The binder covered a mixed surface on its target, a virulence factor domain-containing protein from Chloroflexota. Strands supplied two tryptophans and a lysine, helices added a leucine, a tyrosine and two aspartates, and a short serine-containing loop lay alongside.

Target sequence: MSSYKILYWKEIPTQIKYTDSEGSDSSYPLSLFFQQAIDAVAMHDGSISSGEYLDAWAWGESINSQESAEDIISGFDNNIPKSFINKIKQLHDSGERDPSPGAIDKWFTN

Starting design, a 67-residue minibinder: SSREEEYQRIINEVIEVAEKEGLPEEEVYAHFRAKVKEAIAAGDDDLAEFLRENYAEALKRYKEALQ

Computed backbone of the complex, before any changes:
Amino acid sequence: MSSYKILYWKEIPTQIKYTDSEGSDSSYPLSLFFQQAIDAVAMHDGSISSGEYLDAWAWGESINSQESAEDIISGFDNNIPKSFINKIKQLHDSGERDPSPGAIDKWFTN
Amino acid sequence: SSREEEYQRIINEVIEVAEKEGLPEEEVYAHFRAKVKEAIAAGDDDLAEFLRENYAEALKRYKEALQ
């Protein structure tokens, strides 16, 4: 059974680490859009100028999956909601943002 | 280990540049940010994690040395 974990900056996913059934690990980046989103959000929430940017990278929990790495990546890259960056900025400004790993994973389920 | 010594040397190089150029704290953060992004792009997860866990101690000592 394969497994993977997601590298997040706050709630924004950026890459996966995929472990196949033989225990071999491989790292796969998500769309470059996510790194652009991190930079834009970090400028907006003030993280860019402090240790907060560096301290906010975190691995999510390991997830057992029968999906291929390609299918997992596509599940993120092909399901980015409209106005993704602005949605996070608006949640931040209203105090409703949850900046923790996994908090917005459900945004990609369609 | 010798890998950890190599990683620490990368941190030390950032601090050495900061000391020579008199960089303010926010520019030192920018240098560490660049090193972490470079490590992630290279797939060097161990280096990226080491930098994230250990840069703060080096920066603390740098700030104290400026006083």

The binder met this surface with its second and third helices. From helix 2, Tyr29 and Arg33 lay against the target's Ile48 to Tyr53 stretch, Phe32 and Val36 touched target Leu54, Lys37 paired with target Asp39, and Ile40 reached target Leu7 and Trp57. From helix 3, Asp45 paired with target Lys17, Arg52 rested on target Trp57, and Tyr55 hydrogen-bonded to target Gly51 and Asp55.

Each mutant was made from the current lead, the best design up to that point, and compared with it. All structures and binding effects here are computed rather than measured, and may be mistaken.

## A48I

Predicted binding was much stronger with A48I, which became the current lead. The alanine, in helix 3, had made no lasting contact with the target, whereas isoleucine reached target Trp57. Binder Arg52 also gained a hydrogen bond to that tryptophan's backbone and a contact with target Asp55, although binder Val36 let go of target Leu54. Covering an aromatic ring with a larger nonpolar side chain probably accounted for much of the gain.

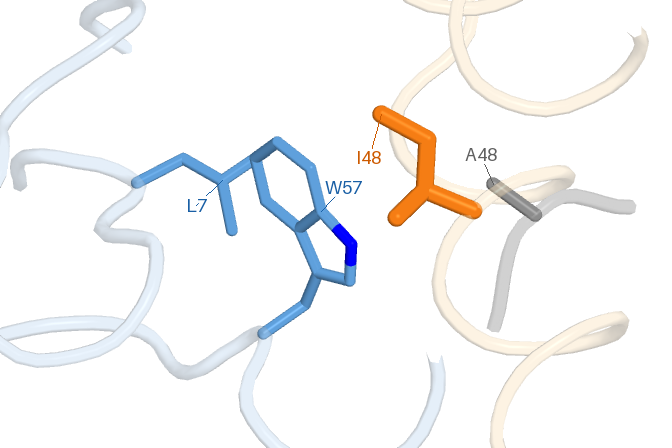
A48I beside target Leu7 and Trp57, with the old side chain in gray, the new one in orange and target residues in blue. Here and below, any dashes link polar atoms that lie close in one sampled model; the description keeps to bonds found in a majority of the models.

## R33F

The R33F mutant was far inferior by the score. From helix 2, the arginine had hydrogen-bonded to the backbone of target Ile48 while lying against that residue and target Tyr53. Phenylalanine has no side-chain donor for such a bond, which may explain the loss, but the mutant could not be placed reliably on the target.

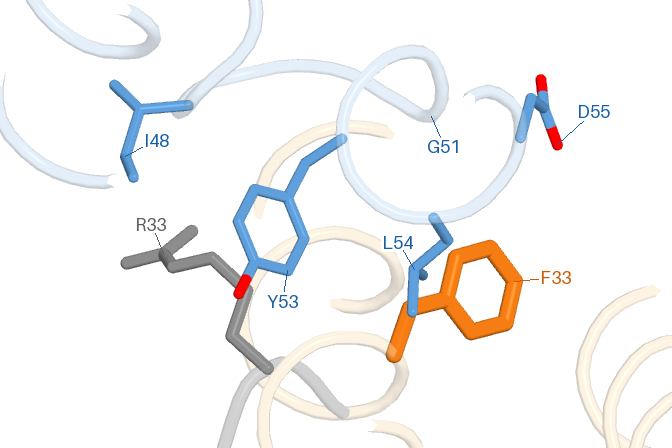
R33F laid onto the earlier design's pose, with target Ile48, Gly51, Tyr53, Leu54 and Asp55.

## L51I

L51I strengthened predicted binding and joined A48I in the current lead. Leucine at this helix 3 position had no persistent target contact, and isoleucine only grazed target Leu54. So faint a contact explains little, though branching closer to the backbone may have suited the local packing.

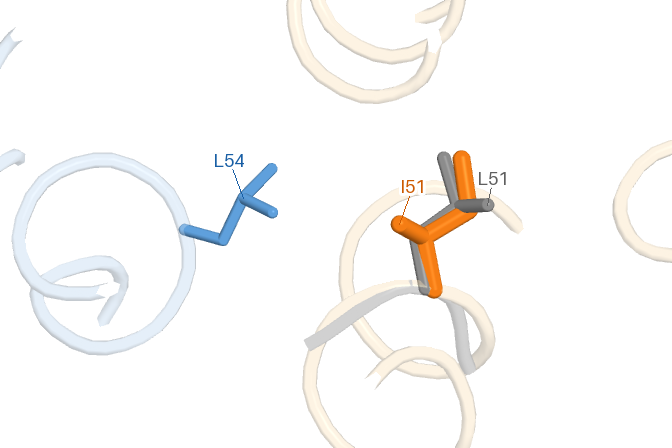
L51I with target Leu54.

## Y55F

With Y55F, predicted binding was much weaker. The helix 3 tyrosine had nestled against target Gly51, Leu54 and Asp55, hydrogen-bonding to the glycine's backbone and to the aspartate. Phenylalanine still touched Leu54 and Asp55 but made neither bond. Since the two side chains differ only by a hydroxyl, that group appeared to be an important anchor.

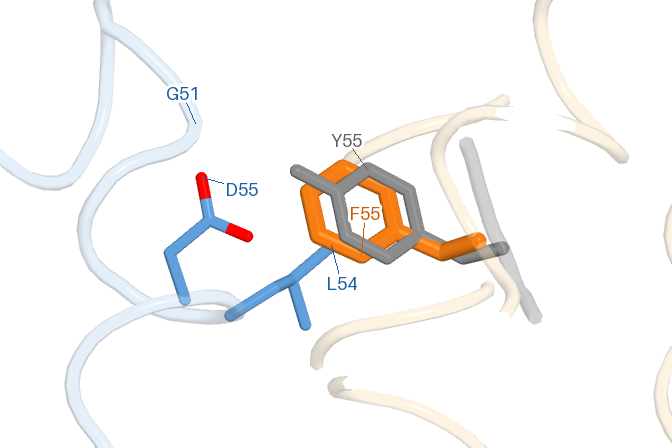
Y55F with target Gly51, Leu54 and Asp55.

## I48Q

By the score, I48Q was far inferior to the current lead. Glutamine gave up the isoleucine's contact with target Trp57 and merely brushed target Leu7 and Trp59. Binder Val36 regained target Leu54, while binder Arg52 lost target Asp55. A polar amide was probably a poor substitute among these largely nonpolar side chains, where it would shed water for little return.

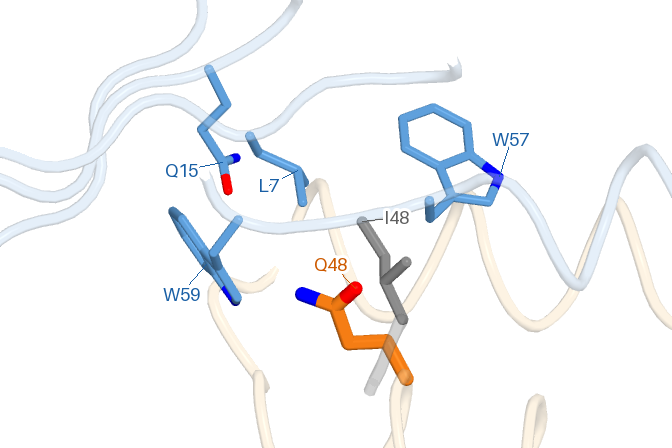
I48Q among target Leu7, Gln15, Trp57 and Trp59.

## Y29W

Y29W made predicted binding much weaker. Tyrosine in helix 2 had rested on target Ser50 and Gly51, and tryptophan spread further, onto target Ser49 and Leu54 too. Elsewhere, binder Ile40 gained a backbone hydrogen bond to target Gln15, but binder Asp45 lost its bond to target Ser27 and binder Ile48 left target Trp57. The larger ring may have shifted the binder, buying local contact at the expense of the wider fit.

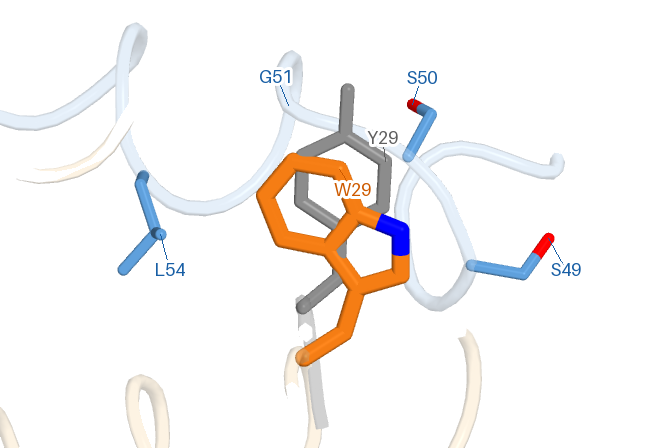
Y29W against target Ser49, Ser50, Gly51 and Leu54.

## Y29T

The Y29T mutant was far inferior by the score. Where tyrosine had covered target Ser50 and Gly51, the short threonine only skimmed target Ser50 and Leu54. Together with the tryptophan result, this suggested that size mattered in both directions, with a single flat ring fitting well against the end of the loop.

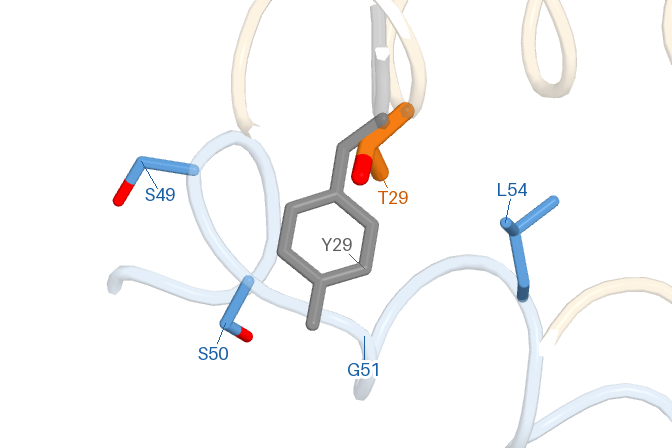
Y29T near target Ser49, Ser50, Gly51 and Leu54.

## Y55H

Predicted binding was weaker with Y55H. Histidine preserved the contact with target Leu54 and a hydrogen bond to target Asp55, but lost the bond to the target's Gly51 backbone. Its polar ring seemed able to do part of tyrosine's job while being too short to serve both hydrogen-bond partners.

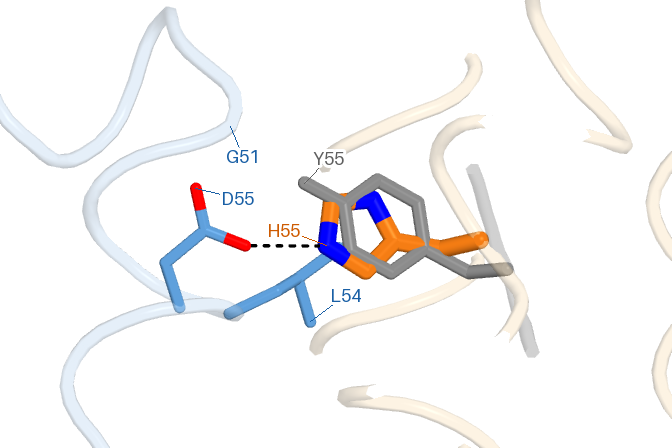
Y55H beside target Gly51, Leu54 and Asp55.

## V36L

V36L proved inferior by the score. In the current lead, this helix 2 valine touched target Trp57, and leucine reached target Leu54 as well. Binder Ile40 gained a backbone hydrogen bond to target Gln15, but binder Asp45, Ile48 and Arg52 lost their respective contacts with target Ser27, Trp57 and Asp55. The extra bulk plausibly nudged helix 3 out of place.

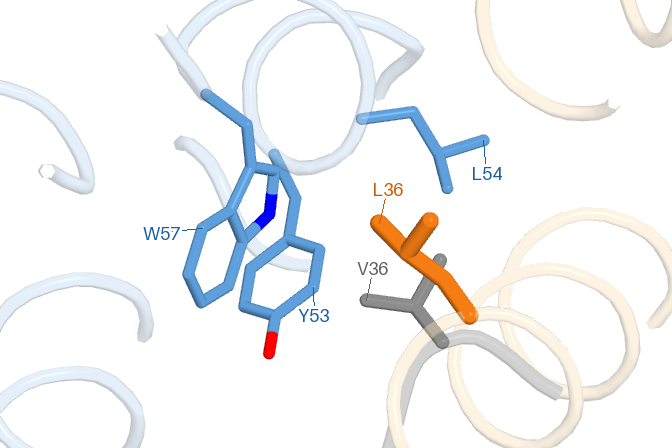
V36L with target Tyr53, Leu54 and Trp57.

## R52L

R52L gave much weaker predicted binding. The helix 3 arginine had stretched along target Asp55 and Trp57 and hydrogen-bonded to the tryptophan's backbone. Leucine touched target Leu54 and Trp57 but could not supply that bond. Binder Ile48 also lost target Trp57, and binder Tyr55 stopped packing against target Asp55. A new hydrogen bond from binder Asp45 to target Gln15 apparently could not compensate.

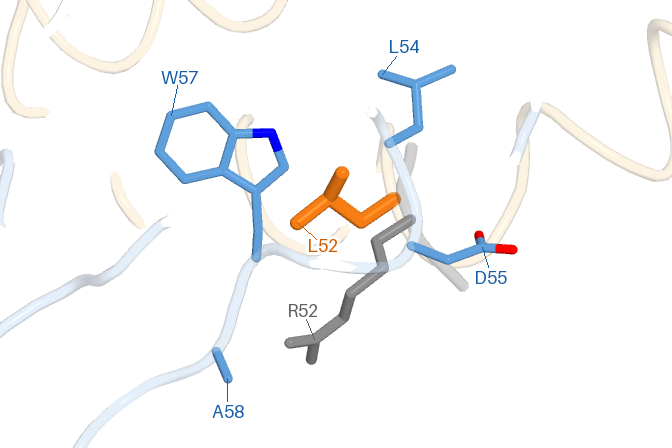
R52L alongside target Leu54, Asp55, Trp57 and Ala58.

## Y55K

By the score, Y55K was far inferior. Lysine stayed in touch with target Leu54 and formed a salt bridge with target Asp55, but the tyrosine's contact and hydrogen bond with target Gly51 disappeared. A charge pair on a flexible chain seemed a poor trade for a rigid ring holding a hydroxyl in position.

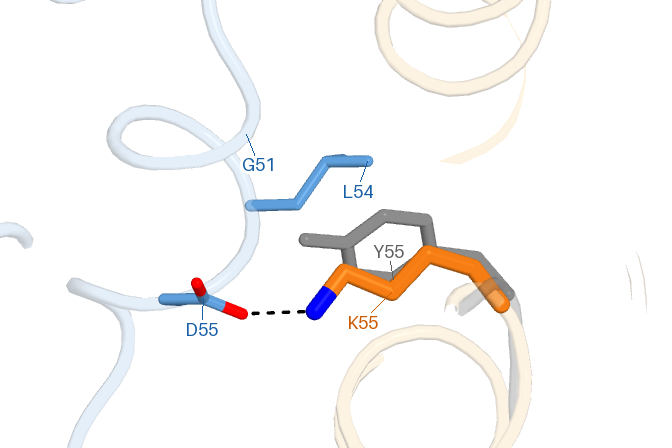
Y55K with target Gly51, Leu54 and Asp55.

## I40L

The I40L mutant was superior by the score and became the current lead, retaining A48I and L51I. Isoleucine at this helix 2 position had touched target Gln35 and Trp57, while leucine touched just Trp57 in this model. The contacts did not explain the gain, although leucine's greater preference for helices may have contributed.

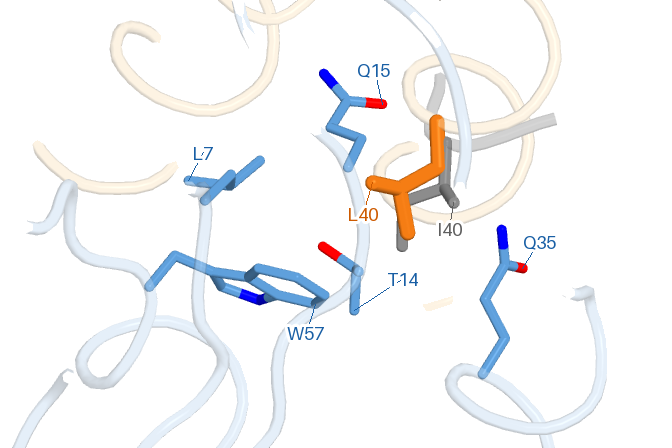
I40L among target Leu7, Thr14, Gln15, Gln35 and Trp57.

## R52Y

Predicted binding became much weaker with R52Y. No reliable bound arrangement emerged, so the tyrosine's contacts were unknown. As with leucine, a likely problem was losing arginine's combination of a slender chain along target Asp55 and Trp57 and a donor that reached the Trp57 backbone.

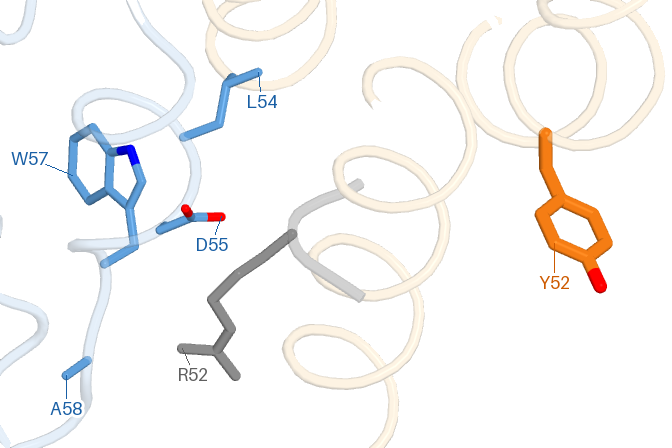
R52Y laid onto the earlier design's pose, with target Leu54, Asp55, Trp57 and Ala58.

## I48W

I48W left predicted binding about the same, so isoleucine stayed. Tryptophan touched target Leu7 and Trp59 in addition to Trp57. Binder Val36 picked up target Leu54 and binder Leu40 made a backbone hydrogen bond to target Gln15, but binder Arg52 no longer lay against target Trp57. The site seemed to reward a sizeable hydrophobic group, with no net benefit from growing beyond isoleucine.

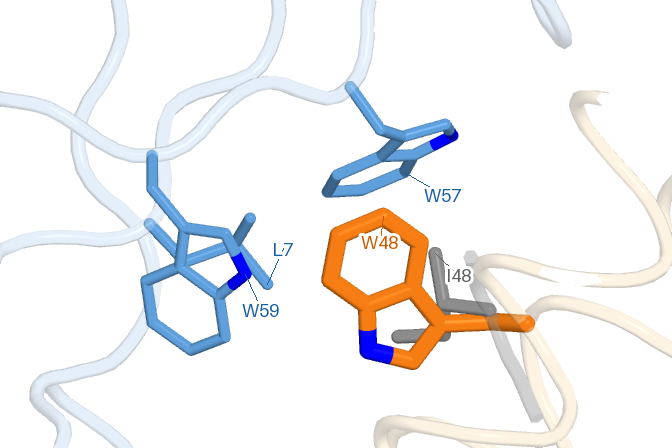
I48W against target Leu7, Trp57 and Trp59.

## E57P

E57P was superior by the score and was added to the current lead. Neither glutamate nor proline at this helix 3 position made a sustained target contact, and the only change elsewhere was that binder Glu26 left target Ser49. The contacts therefore offered no explanation. Proline usually disturbs helices and might have altered the binder's shape, but that remained a guess.

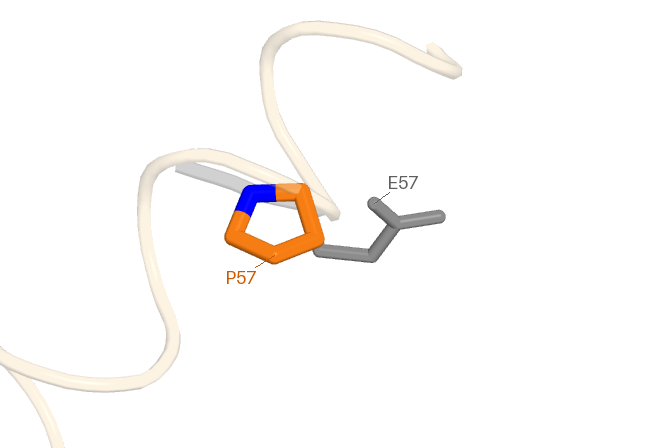
E57P on the binder, with no target residue close enough to be drawn.

## Y55L

With Y55L, predicted binding was far weaker. Leucine kept only the contact with target Leu54, abandoning the hydrogen bonds to target Gly51 and Asp55. Like phenylalanine, it suggested that hydrophobic contact alone could not satisfy this partly polar site.

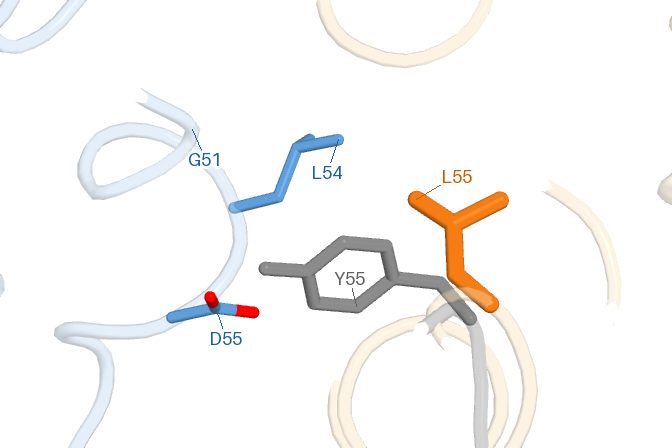
Y55L near target Gly51, Leu54 and Asp55.

## E49M

The E49M mutant was roughly level with the current lead by the score and was not kept. The helix 3 glutamate had hydrogen-bonded to target Trp59, whereas methionine lay against target Trp57 and Trp59. Tryptophan offers both an NH donor and a broad nonpolar face, and the two ways of engaging it appeared comparable here.

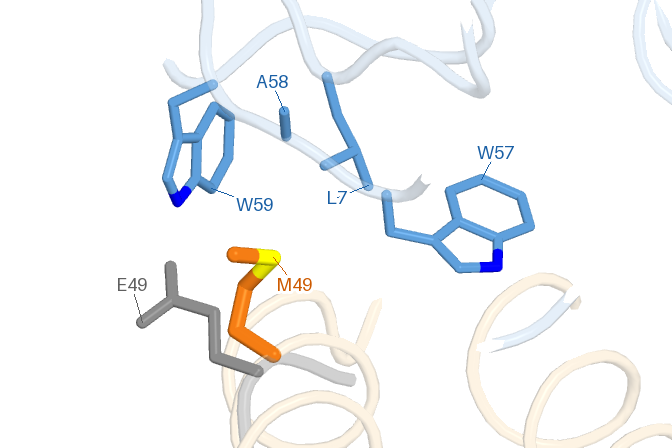
E49M with target Leu7, Trp57, Ala58 and Trp59.

## I51Y

I51Y was far inferior by the score. Isoleucine's light touch on target Leu54 vanished, and tyrosine found no stable target contact of its own. That small change hardly explained so large a drop, but the bulky ring may have disrupted the binder's own packing.

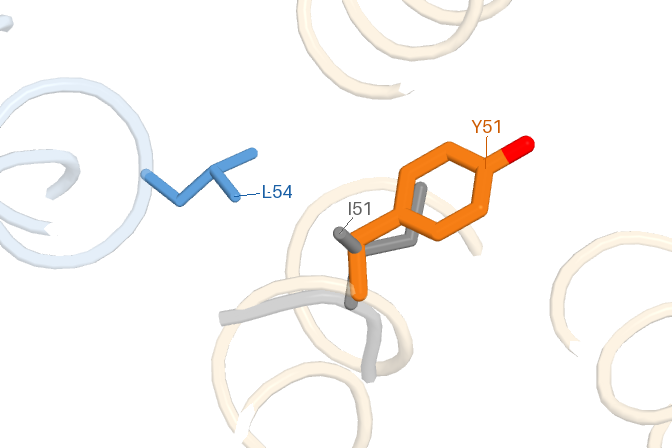
I51Y beside target Leu54.

## Y55N

Predicted binding was much weaker with Y55N, and the mutant's position on the target was uncertain. Asparagine can form hydrogen bonds, but it probably lacked the reach to link target Gly51 and Asp55, as well as the ring surface that tyrosine laid against target Leu54.

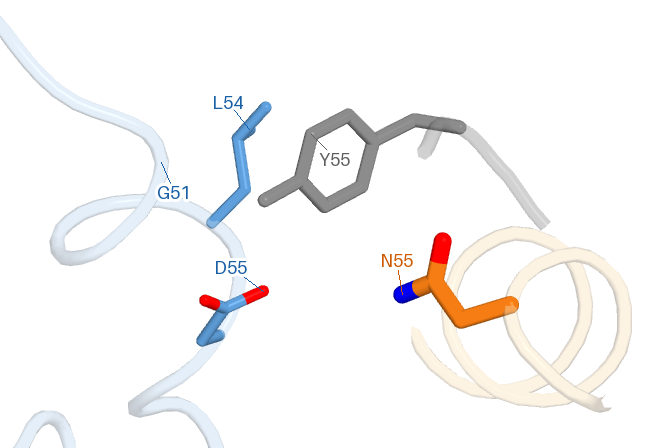
Y55N laid onto the earlier design's pose, with target Gly51, Leu54 and Asp55.

## What the predictions favor

The best design overall was A48I+L51I+I40L+E57P, with much stronger predicted binding than the start and a confidently modelled interface.

Final sequence: SSREEEYQRIINEVIEVAEKEGLPEEEVYAHFRAKVKEALAAGDDDLIEFIRENYAPALKRYKEALQ

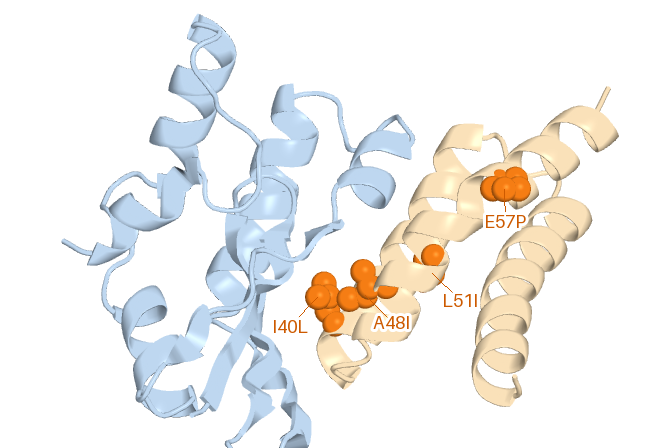
The whole final complex, with the target in pale blue, the binder in pale orange and the side chains that differ from the start as orange spheres.

The predictions favor a binder that surrounds target Trp57 with moderately sized nonpolar side chains, here Val36, Leu40 and Ile48. Binder position 48 also accepted tryptophan, and position 49 took either glutamate or methionine. Near target Leu54, binder Phe32 provided cover, and isoleucine was the best residue tried at binder position 51. Binder Pro57 helped for reasons that remained unclear.

Around that nonpolar patch, the models favor side chains that both pack and hydrogen-bond to the target's backbone. In the final design, binder Tyr29 and Tyr55 bonded to target Gly51, binder Arg33 to target Ile48, and binder Arg52 to target Trp57, and every replacement tried at these positions weakened predicted binding. Salt bridges from binder Lys37 and Asp45 to target Asp39 and Lys17 completed the interface, though neither was tested by mutation.

By these predictions, the things to avoid in the binder are removing those backbone bonds, placing alanine or glutamine at position 48, and adding bulk at positions 29, 36 or 51, even when the larger side chain touches more of the target.